Substitutions in an antibody Fv directed at a DUF3892 protein

The target is a DUF3892 domain-containing protein from Aquabacterium sp., possibly a single domain of it. Its site centres on a loop near the N-terminus and the strands on either side.

Target sequence: MSSYLVTEVSWSTHKSRVERIKWAPIAAPINGTVFDGELQVADVNDALAALARGDDVYARRYVDDPQVTPTRLRRVVNKQGHEVLESAEPSHPLTDLPEF

Starting binder: VH: QVQLQQSGGGLVQPGGSMKIFCAASGFSFSTNSADWVRQSPEKGLEWVAEIGSNGLYGETYYAESVKGRFTITRDDSKSRMSLQMNSLRAEDTGIYYCSGKEDSPYYWGQGTTVTVSS VL: DIQLTQTPLSLPVSLGDQASISCRSSQSYSKNGRKIKIHWYLQKPGQSPKLLIYKTSNRVSGVPDRFSGSGSGTDFTLKISSVEAEDLGVYFCSQNVHPITFGGGTKLEIK

Structure prediction before any mutation:
């Protein structure tokens, strides 16, 4: 079981869905700024696949509190039957992440 | 080096059909969304349609002015995107560009003229 | 849809002048909360648009540093510090958040 931290997202123009991510493995979600590997640009499907195999995927929180836990992400099946990446915390949506 | 090479186009009568193509090199439609944009003197640059990458399940989107008449598709084995245009109207006349985004900058094809006139 | 209004429609200049082109968006955020960013293109006669500035202020590799973009909220500006002959043409702003829209264009031309 591995954990990953998403730091930035790239959006599609229409459905406002995340298309690509910038992410790295992390040793622990409490220290979301400590990476256990290098940041890489990846297709959103890589995050969906990680979630499907039971790994954790988080979104970085850009706040002035070093003890904050990063936001948990989840797989959701939309009305068209497609898997999408979504924040598990509605108060901390993926629109909070920087875009690339 | 990214290149988007367009083909097709020409003169068609109102109510007719036409298909235009965009072939890519150095760019993959399977990992990057792509669009058709048209240009006319009356409306300037106008977005027409988009097809999503595989991460977006190839979902398609259309401007209201073309919905139901135009169909965007792609063939990843040929590195090609296509726009089927049916029930053409005079207001569909213009230069059609394919465009794609790869992380940062957008790339554009050279343009294909479609003229709908009796 | 997000409307983009460019001013001026025509900008006559002498070579060496500073030029400033404005793009105003009808809203500062998309419906899902994404902040609007502006891309700038130059189109020369008989050519497709070519990207100069993306995400408001980032120059594409190879674009001269006399081009700069700035702005936030609904007000965005492209500046050319010293116009050269190869800068003449029609400038378009665009945004690609739900759905892609374009400004009406600004023709930069010799007076």
């Amino acid at each position: 079981m591995s954990s990953y931290l998403v730091t930035e997202v790239s959006w599609s123009t229409h459905k406002s869905r995340v298309e690509r991510i910038k992410w790295a493995p992390i040793a622990a979600p409490i220290n979301g700024t400590v990476f256990d590997g290098e940041l890489q640009v990846a297709d959103v499907n890589d995050a969906l696949a990680a979630l499907a195999r039971g790994d954790d995927v988080y979104a970085r929180r850009y706040v002035d509190d070093p003890q904050v836990t990063p936001t948990r992400l989840r797989r959701v099946v939309n009305k068209q039957g497609h898997e999408v990446l979504e924040s598990a915390e509605p108060s901390h949506p993926l629109t909070d992440l920087p875009e690339f | 080096q990214v290149q988007l090479q367009q083909s097709g186009g020409g003169l068609v009568q109102p109510g007719g059909s036409m298909k235009i193509f965009c072939a890519a090199s150095g760019f993959s439609f399977s990992t990057n969304s792509a669009d058709w944009v048209r240009q006319s003197p009356e409306k300037g640059l106008e977005w027409v349609a988009e097809i999503g990458s595989n991460g977006l399940y190839g979902e398609t989107y259309y401007a209201e002015s073309v919905k139901g008449r135009f169909t965007i598709t792609r063939d990843d084995s040929k590195s090609r995107m296509s726009l089927q245009m049916n029930s053409l109207r005079a207001e569909d006349t213009g230069i059609y560009y394919c465009s794609g985004k790869e992380d940062s900058p957008y790339y554009w094809g050279q343009g294909t003229t479609v003229t709908v006139s009796s | 849809d997000i409307q983009l209004t460019q001013t001026p429609l025509s900008l006559p200049v002498s070579l060496g002048d500073q030029a400033s082109i404005s793009c105003r968006s009808s809203q500062s955020y998309s419906k899902n909360g994404r902040k609007i960013k502006i891309h700038w293109y130059l189109q020369k006669p008989g050519q497709s648009p070519k990207l100069l500035i993306y995400k408001t202020s980032n120059r594409v590799s190879g674009v001269p540093d006399r081009f700069s973009g700035s702005g936030s909220g609904t007000d965005f500006t492209l500046k050319i510090s010293s116009v050269e002959a190869e800068d003449l043409g029609v400038y378009f702003c665009s945004q690609n958040v739900h759905p892609i829209t374009f400004g009406g264009g600004t023709k930069l031309e010799i007076k």

The loop runs from S12 to V18, flanked by W11, E19 and R20. Nearby are the strand residues D43 and H82, helical N45 and T95, and C-terminal E99 and F100. Target residues have no prefix, while H: and L: mark the binder's heavy and light chains, each numbered sequentially rather than by an antibody scheme.

All structures and outcomes here are computed predictions, unverified by measurement. Each variant is built on and compared with the baseline, the best design so far.

Problem 1. What would you expect if L:N32→F were applied to the binder?

Solution. Expect stronger binding, probably. In CDR-L1, the asparagine rests against S16 and hydrogen-bonds to it. Phenylalanine gives up that bond but covers both K15 and S16, while L:R34 gains a hydrogen bond to S16. A broad ring plausibly suits the hydrocarbon stretch of the lysine. This variant becomes the baseline.

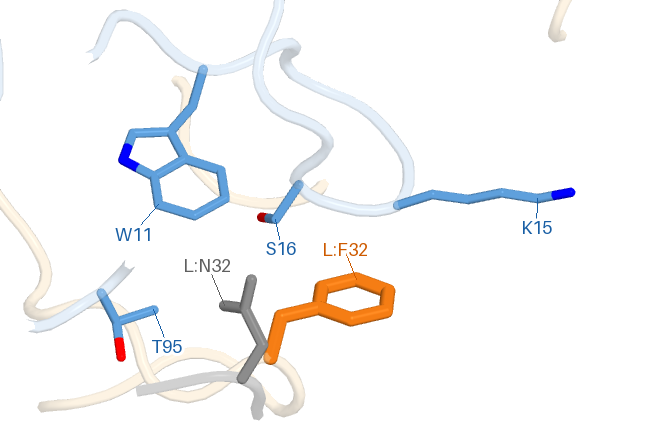
L:N32→F beside W11, K15, S16 and T95, with the old side chain gray, the new one orange and target residues blue. Only one of the repeated predictions is pictured each time, with dashes for its possible hydrogen bonds; the text counts only contacts that most of the models share.

Problem 2. What does H:G55→P + H:Y57→I + L:P99→L do to affinity?

Solution. It is predicted to reduce it sharply. In the baseline's CDR-H2, H:G55 skims D43, V44 and N45, and H:Y57 leans on H82 and hydrogen-bonds to the E83 backbone. L:P99, in CDR-L3, grazes H14. The variant cannot be placed reliably on the target. Proline may distort the loop, and isoleucine has no hydroxyl, but the causes cannot be separated. The baseline stays.

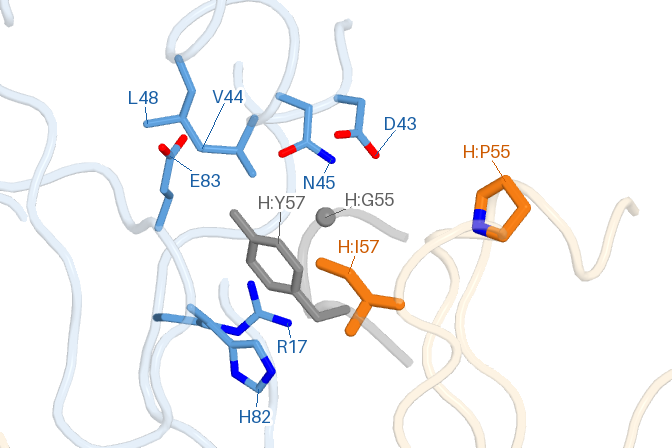
H:G55→P and H:Y57→I with R17, D43, V44, N45, H82 and E83.

Problem 3. Assume H:Y57→S were introduced alone. Is binding predicted to drop?

Solution. Yes, it is predicted to drop steeply, and no trustworthy bound structure emerges. Serine keeps a hydroxyl but is probably too short to replace the tyrosine's contacts with H82 and E83. The substitution is not kept.

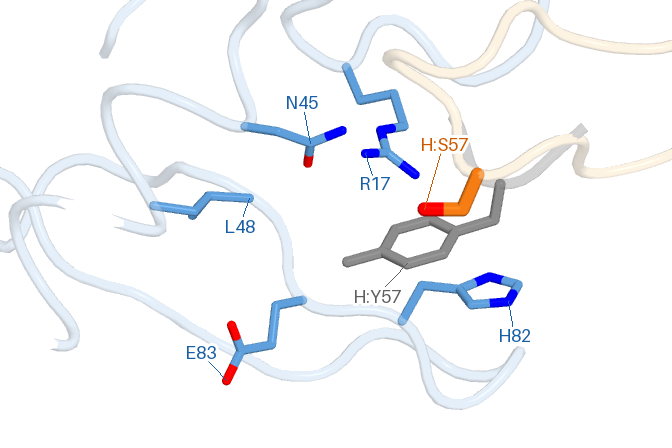
H:Y57→S near R17, H82 and E83.

Problem 4. Sort H:N32→Y + H:G55→A + L:P99→G into one of three bins: stronger binder, weaker binder or no change.

Solution. A stronger binder, by prediction. In CDR-H1, tyrosine keeps the asparagine's hydrogen bond to R20 and also lies against it, as aromatic rings often do with arginine. H:A55 extends the glycine's light contact to E19. L:G99 trades a faint touch on H14 for a backbone-to-backbone hydrogen bond with T13, perhaps because glycine has the NH that proline lacks.

The gain belongs to the set, and comes despite H:S33 losing its backbone bond to E19, H:L56 leaving R17 and L:R34 releasing S16. All three substitutions carry forward.

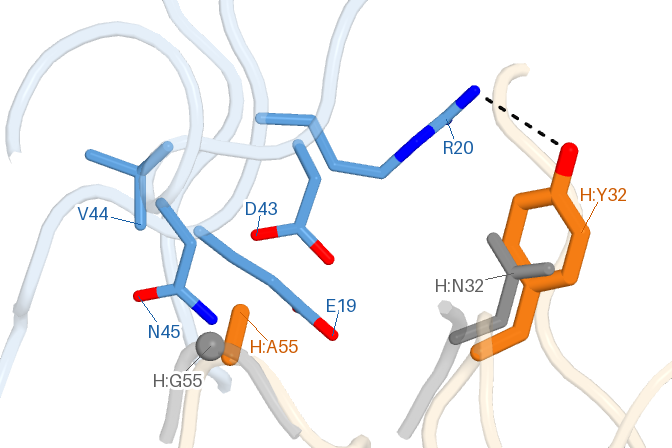
H:N32→Y and H:G55→A with E19, R20, D43, V44 and N45.

Problem 5. What happens to binding when the binder carries H:L56→W + L:F32→Y?

Solution. Predicted binding deteriorates. The CDR-H2 leucine sits against S12 and E19, and tryptophan spreads further, onto R17, V18 and V84. However, H:S53 loses its hydrogen bond to E19. L:Y32 covers K15 and S16 just as phenylalanine does. The bulky indole may disturb its neighbour, though the added hydroxyl cannot be cleared of blame. Neither is kept.

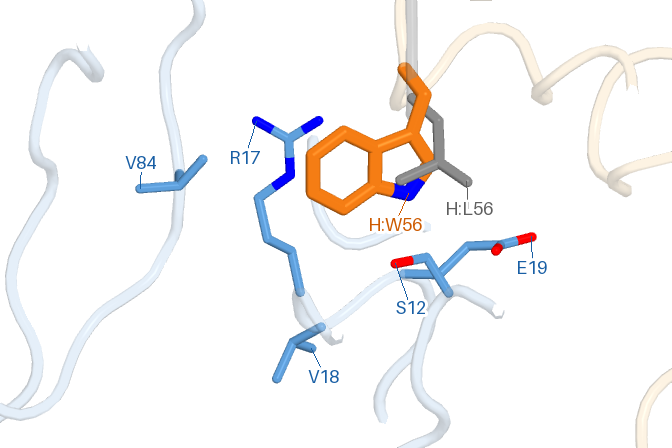
H:L56→W among S12, R17, V18, E19 and V84.

Problem 6. What would you expect from L:G99→D?

Solution. Expect weaker binding, likely. The backbone bond to T13 survives, the aspartate adds a hydrogen bond to H14, and H:L56 regains R17. These contacts do not explain the decline. Possibly it costs too much to strip water from the carboxylate, or the loop prefers glycine's flexibility. Glycine stays.

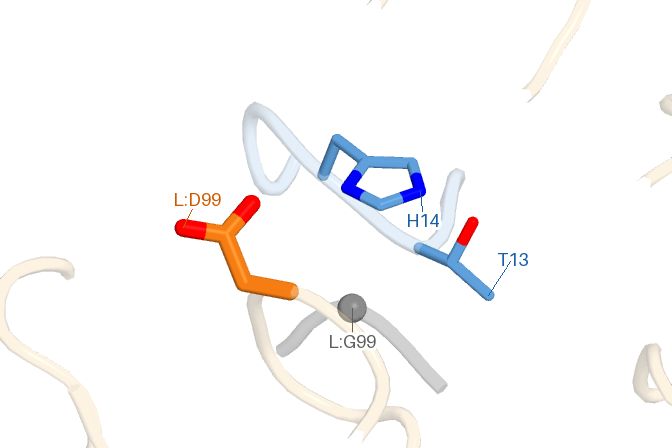
L:G99→D beside T13 and H14.

Problem 7. What does H:Y57→N + L:H98→Q do to affinity?

Solution. It raises it, according to the model. Asparagine gives up the bond to the E83 backbone but stays against H82 and hydrogen-bonds to both H82 and R17. In CDR-L3, L:Q98 only brushes T13, as the histidine does. Elsewhere, H:L56 settles onto R17 and H:E50 loses a hydrogen bond to H14.

Position H:57 evidently need not be aromatic, and an amide may reach partners that serine cannot. Neither substitution is isolated, and both enter the baseline.

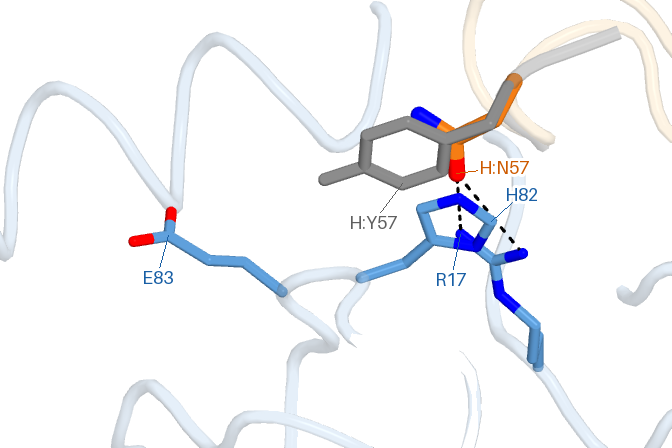
H:Y57→N with R17, H82 and E83.

Problem 8. Assume H:G52→E + L:K37→L + L:N96→D were introduced. Is binding predicted to drop?

Solution. No, it is predicted to rise. H:E52, in CDR-H2, grazes S12 where glycine has no lasting contact. L:L37, in CDR-L1, forfeits the lysine's salt bridge and only skims E99. L:D96, in CDR-L3, touches T13 as lightly as asparagine does.

Around them, H:A55 closes onto D43, L:R34 regains its bond to S16 and L:K55 moves against E99. H:N57 loses its hydrogen bond to H82, and H:E59 its salt bridge with R17. The direct contacts hardly explain the gain. All three substitutions make the binder more negative, which might suit a loop bearing K15 and R17. They carry forward together.

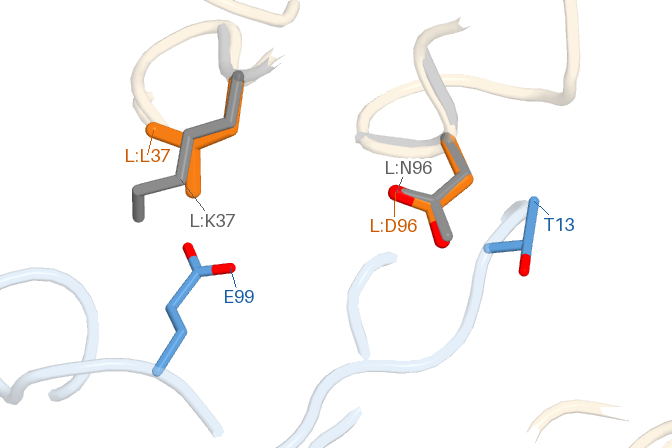
L:K37→L and L:N96→D with T13 and E99.

Problem 9. Is H:A55→S a stronger binder, a weaker binder or no change?

Solution. Essentially no change is predicted. Serine replaces alanine's close fit against D43 with a hydrogen bond, and its backbone bonds to N45, while L:K55 eases away from E99. The new bonds may merely replace bonds to water. Alanine stays.

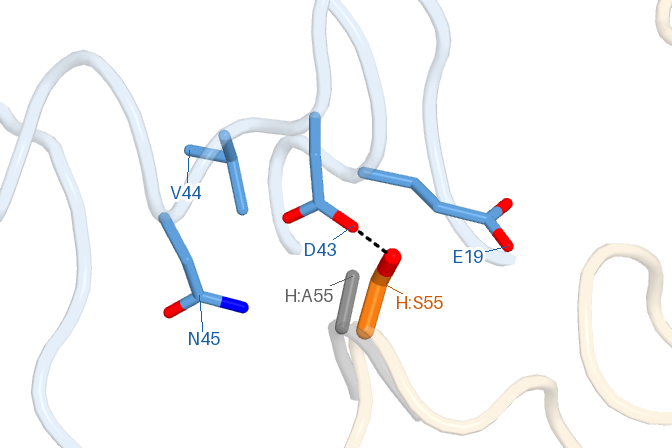
H:A55→S with E19, D43, V44 and N45.

Problem 10. What happens to binding with H:S28→I + H:T31→S?

Solution. Binding probably stays level in the model. Both positions are in CDR-H1. H:28 has no persistent target contact with either residue, and H:31 only skirts E19 and R20 with either. H:D103 slips off F100 without evident cost. These positions seem peripheral, and the baseline stands.

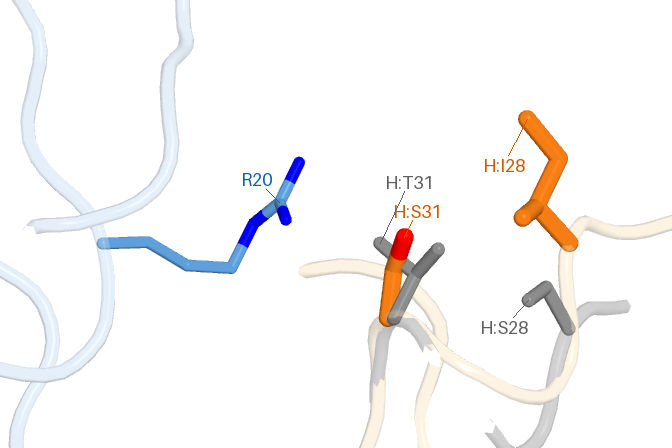
H:S28→I and H:T31→S with R20.

Problem 11. What would you expect from H:Y32→L + H:S53→Y + H:A55→H?

Solution. Expect much weaker binding, likely. Leucine abandons the tyrosine's contact with R20. In CDR-H2, H:Y53 lies against E19 instead of hydrogen-bonding to it, and bonds to D43. H:H55 keeps alanine's contact with D43 and adds a hydrogen bond there.

The surroundings shift too. H:E50 switches its bond from T13 to H14, H:E52 forms a salt bridge with R17, H:L56 leaves S12 and bonds to R17 through its backbone, and H:D103 leaves F100. Two larger side chains may push CDR-H2 out of position, and uncovering R20 may add to the damage. None is kept.

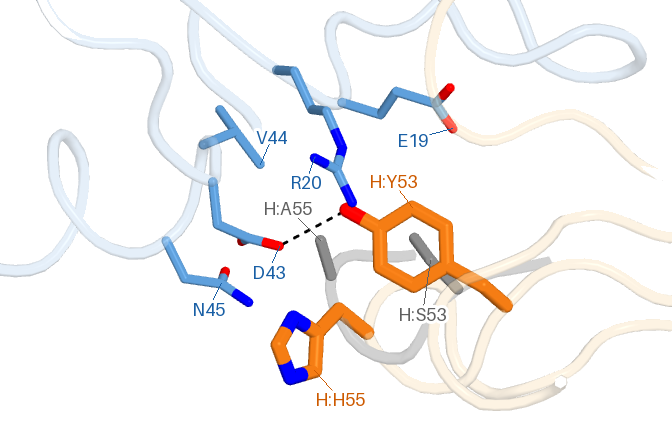
H:S53→Y and H:A55→H with E19, R20, D43, V44 and N45.

Problem 12. What does L:D96→R do to affinity?

Solution. It reduces predicted affinity. Arginine presses against T13 and hydrogen-bonds to it, where aspartate hardly makes contact. The extra contact does not account for the result, but a large positive side chain may be unwelcome beside this basic loop. Aspartate stays.

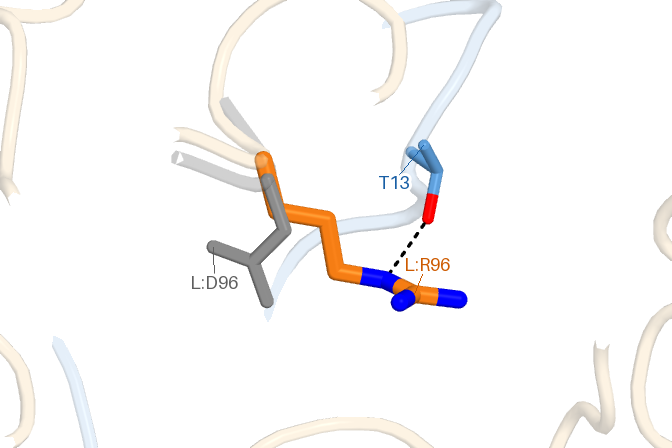
L:D96→R beside T13.

Problem 13. Assume H:T31→S + H:N54→K + L:Y29→R were introduced. Is binding predicted to drop?

Solution. Yes, it is predicted to drop. H:31 still only skirts E19 and R20. Neither H:54 in CDR-H2 nor L:29 in CDR-L1 holds the target before or after, though L:R34 loses its bond to S16. Since H:T31→S is part of a neutral pair in variant 10, suspicion falls on the added positive charges, perhaps acting at a distance. The baseline stands.

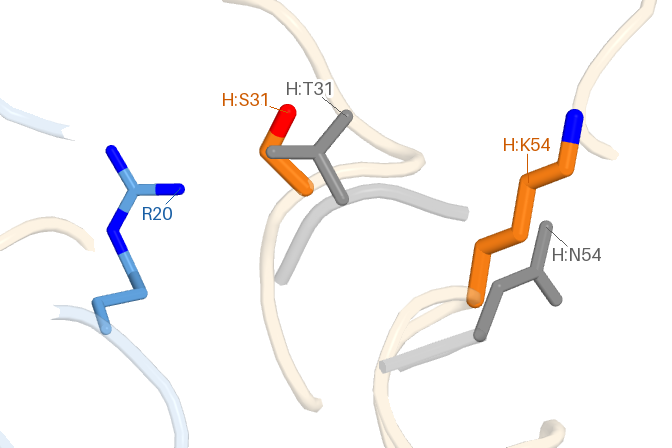
H:T31→S and H:N54→K with R20.

Problem 14. Sort L:F32→T + L:R34→Y + L:G99→N: stronger binder, weaker binder or no change?

Solution. A far weaker binder, by prediction, with no dependable bound arrangement. In the baseline, L:F32 covers K15 and S16, and L:G99 bonds to the T13 backbone. L:R34, in CDR-L1, lies against W11 and T95, hydrogen-bonds to S16 and forms a salt bridge with E99. Threonine offers less surface than phenylalanine, and tyrosine lacks arginine's charge, but the share of each substitution is unknown. All are discarded.

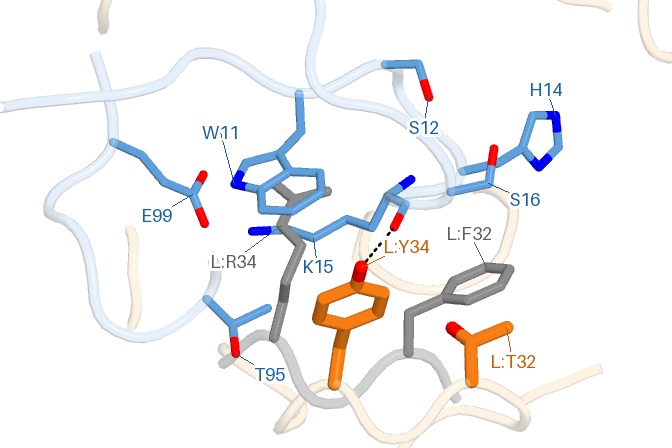
L:F32→T and L:R34→Y with W11, K15, S16, T95 and E99.

Problem 15. What happens to binding when the binder carries L:Y29→P?

Solution. Predicted binding stays about level. Neither residue engages the target, and across the interface H:N57 recovers its hydrogen bond to H82. CDR-L1 apparently tolerates proline here, but the substitution is not adopted.

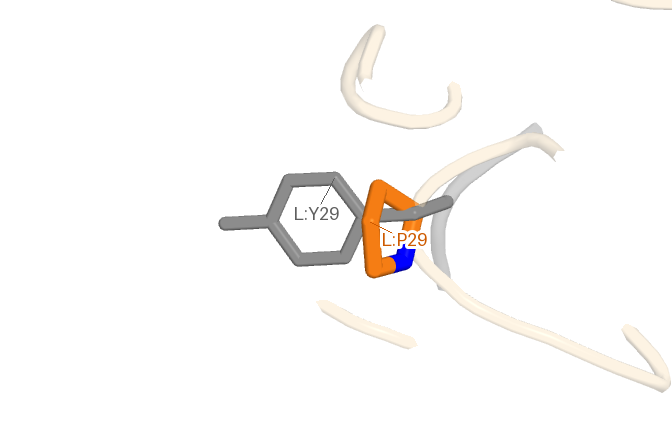
L:Y29→P, with no target residue close enough to be drawn.

Problem 16. What would you expect from H:E52→K + H:S53→P + L:G99→R?

Solution. Expect much weaker binding, likely. In the baseline, H:E52 grazes S12, H:S53 hydrogen-bonds to E19 and L:G99 bonds to the T13 backbone. The variant finds no convincing position on the target. It removes the serine hydroxyl, stiffens CDR-H2 and brings positive charge toward the basic loop, any of which could contribute. The baseline stays.

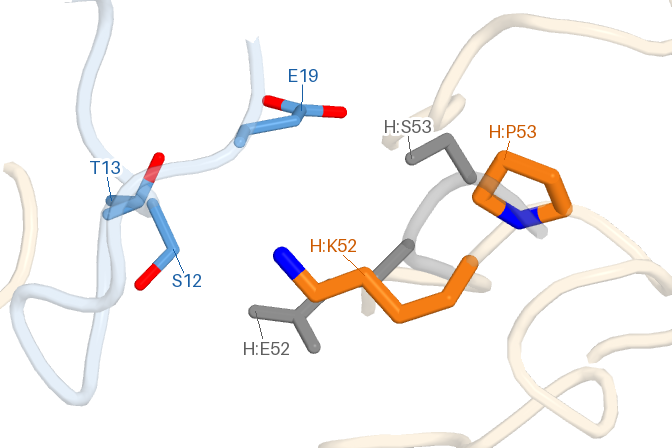
H:E52→K and H:S53→P with S12, T13 and E19, the variant laid onto the baseline's pose.

The best design overall is variant 8, with a confidently modelled interface and far better predicted binding than the start. It carries H:N32→Y + H:G52→E + H:G55→A + H:Y57→N + L:N32→F + L:K37→L + L:N96→D + L:H98→Q + L:P99→G.

Final binder: VH: QVQLQQSGGGLVQPGGSMKIFCAASGFSFSTYSADWVRQSPEKGLEWVAEIESNALNGETYYAESVKGRFTITRDDSKSRMSLQMNSLRAEDTGIYYCSGKEDSPYYWGQGTTVTVSS VL: DIQLTQTPLSLPVSLGDQASISCRSSQSYSKFGRKILIHWYLQKPGQSPKLLIYKTSNRVSGVPDRFSGSGSGTDFTLKISSVEAEDLGVYFCSQDVQGITFGGGTKLEIK

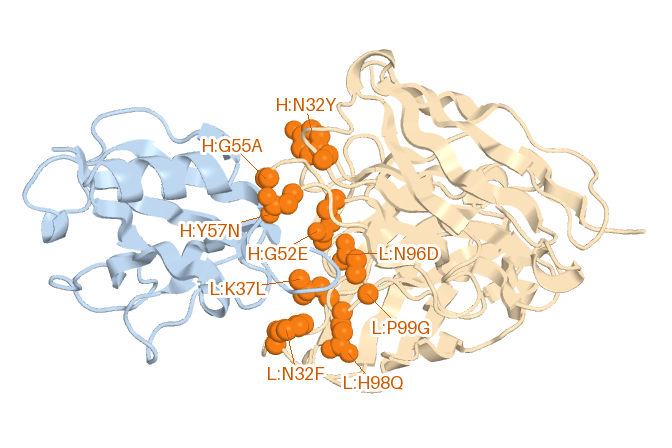
The whole final complex, target pale blue and binder pale orange, with side chains that differ from the start as orange spheres.

The predictions favor a binder that surrounds the target's S12 to V18 loop. They favor phenylalanine at L:32 over K15 and S16, and glycine at L:99 for a backbone bond to T13. H:E50 and L:I100 also hold T13, while framework H:W47 and H:Y61 flank H14, though none of these four is varied.

Beside the loop, the favored design uses serine at H:53 for E19, leucine at H:56 across S12, R17 and E19, and alanine at H:55 against D43, where serine does about as well. H:N57 and H:E59 meet H82. An aromatic H:Y32 and an acidic H:D103 meet R20, and the basic L:R34 and L:K55 pair with E99. Several of these choices are supported only in combination.

The predictions disfavor serine at H:57, aspartate at L:99 and arginine at L:96. Less certainly, they argue against bulky residues or proline at H:53, H:55 and H:56 wherever these are tried, and against extra positive charge near the basic loop. Added contacts alone are a poor guide, since several variants gain them with no improvement in predicted binding.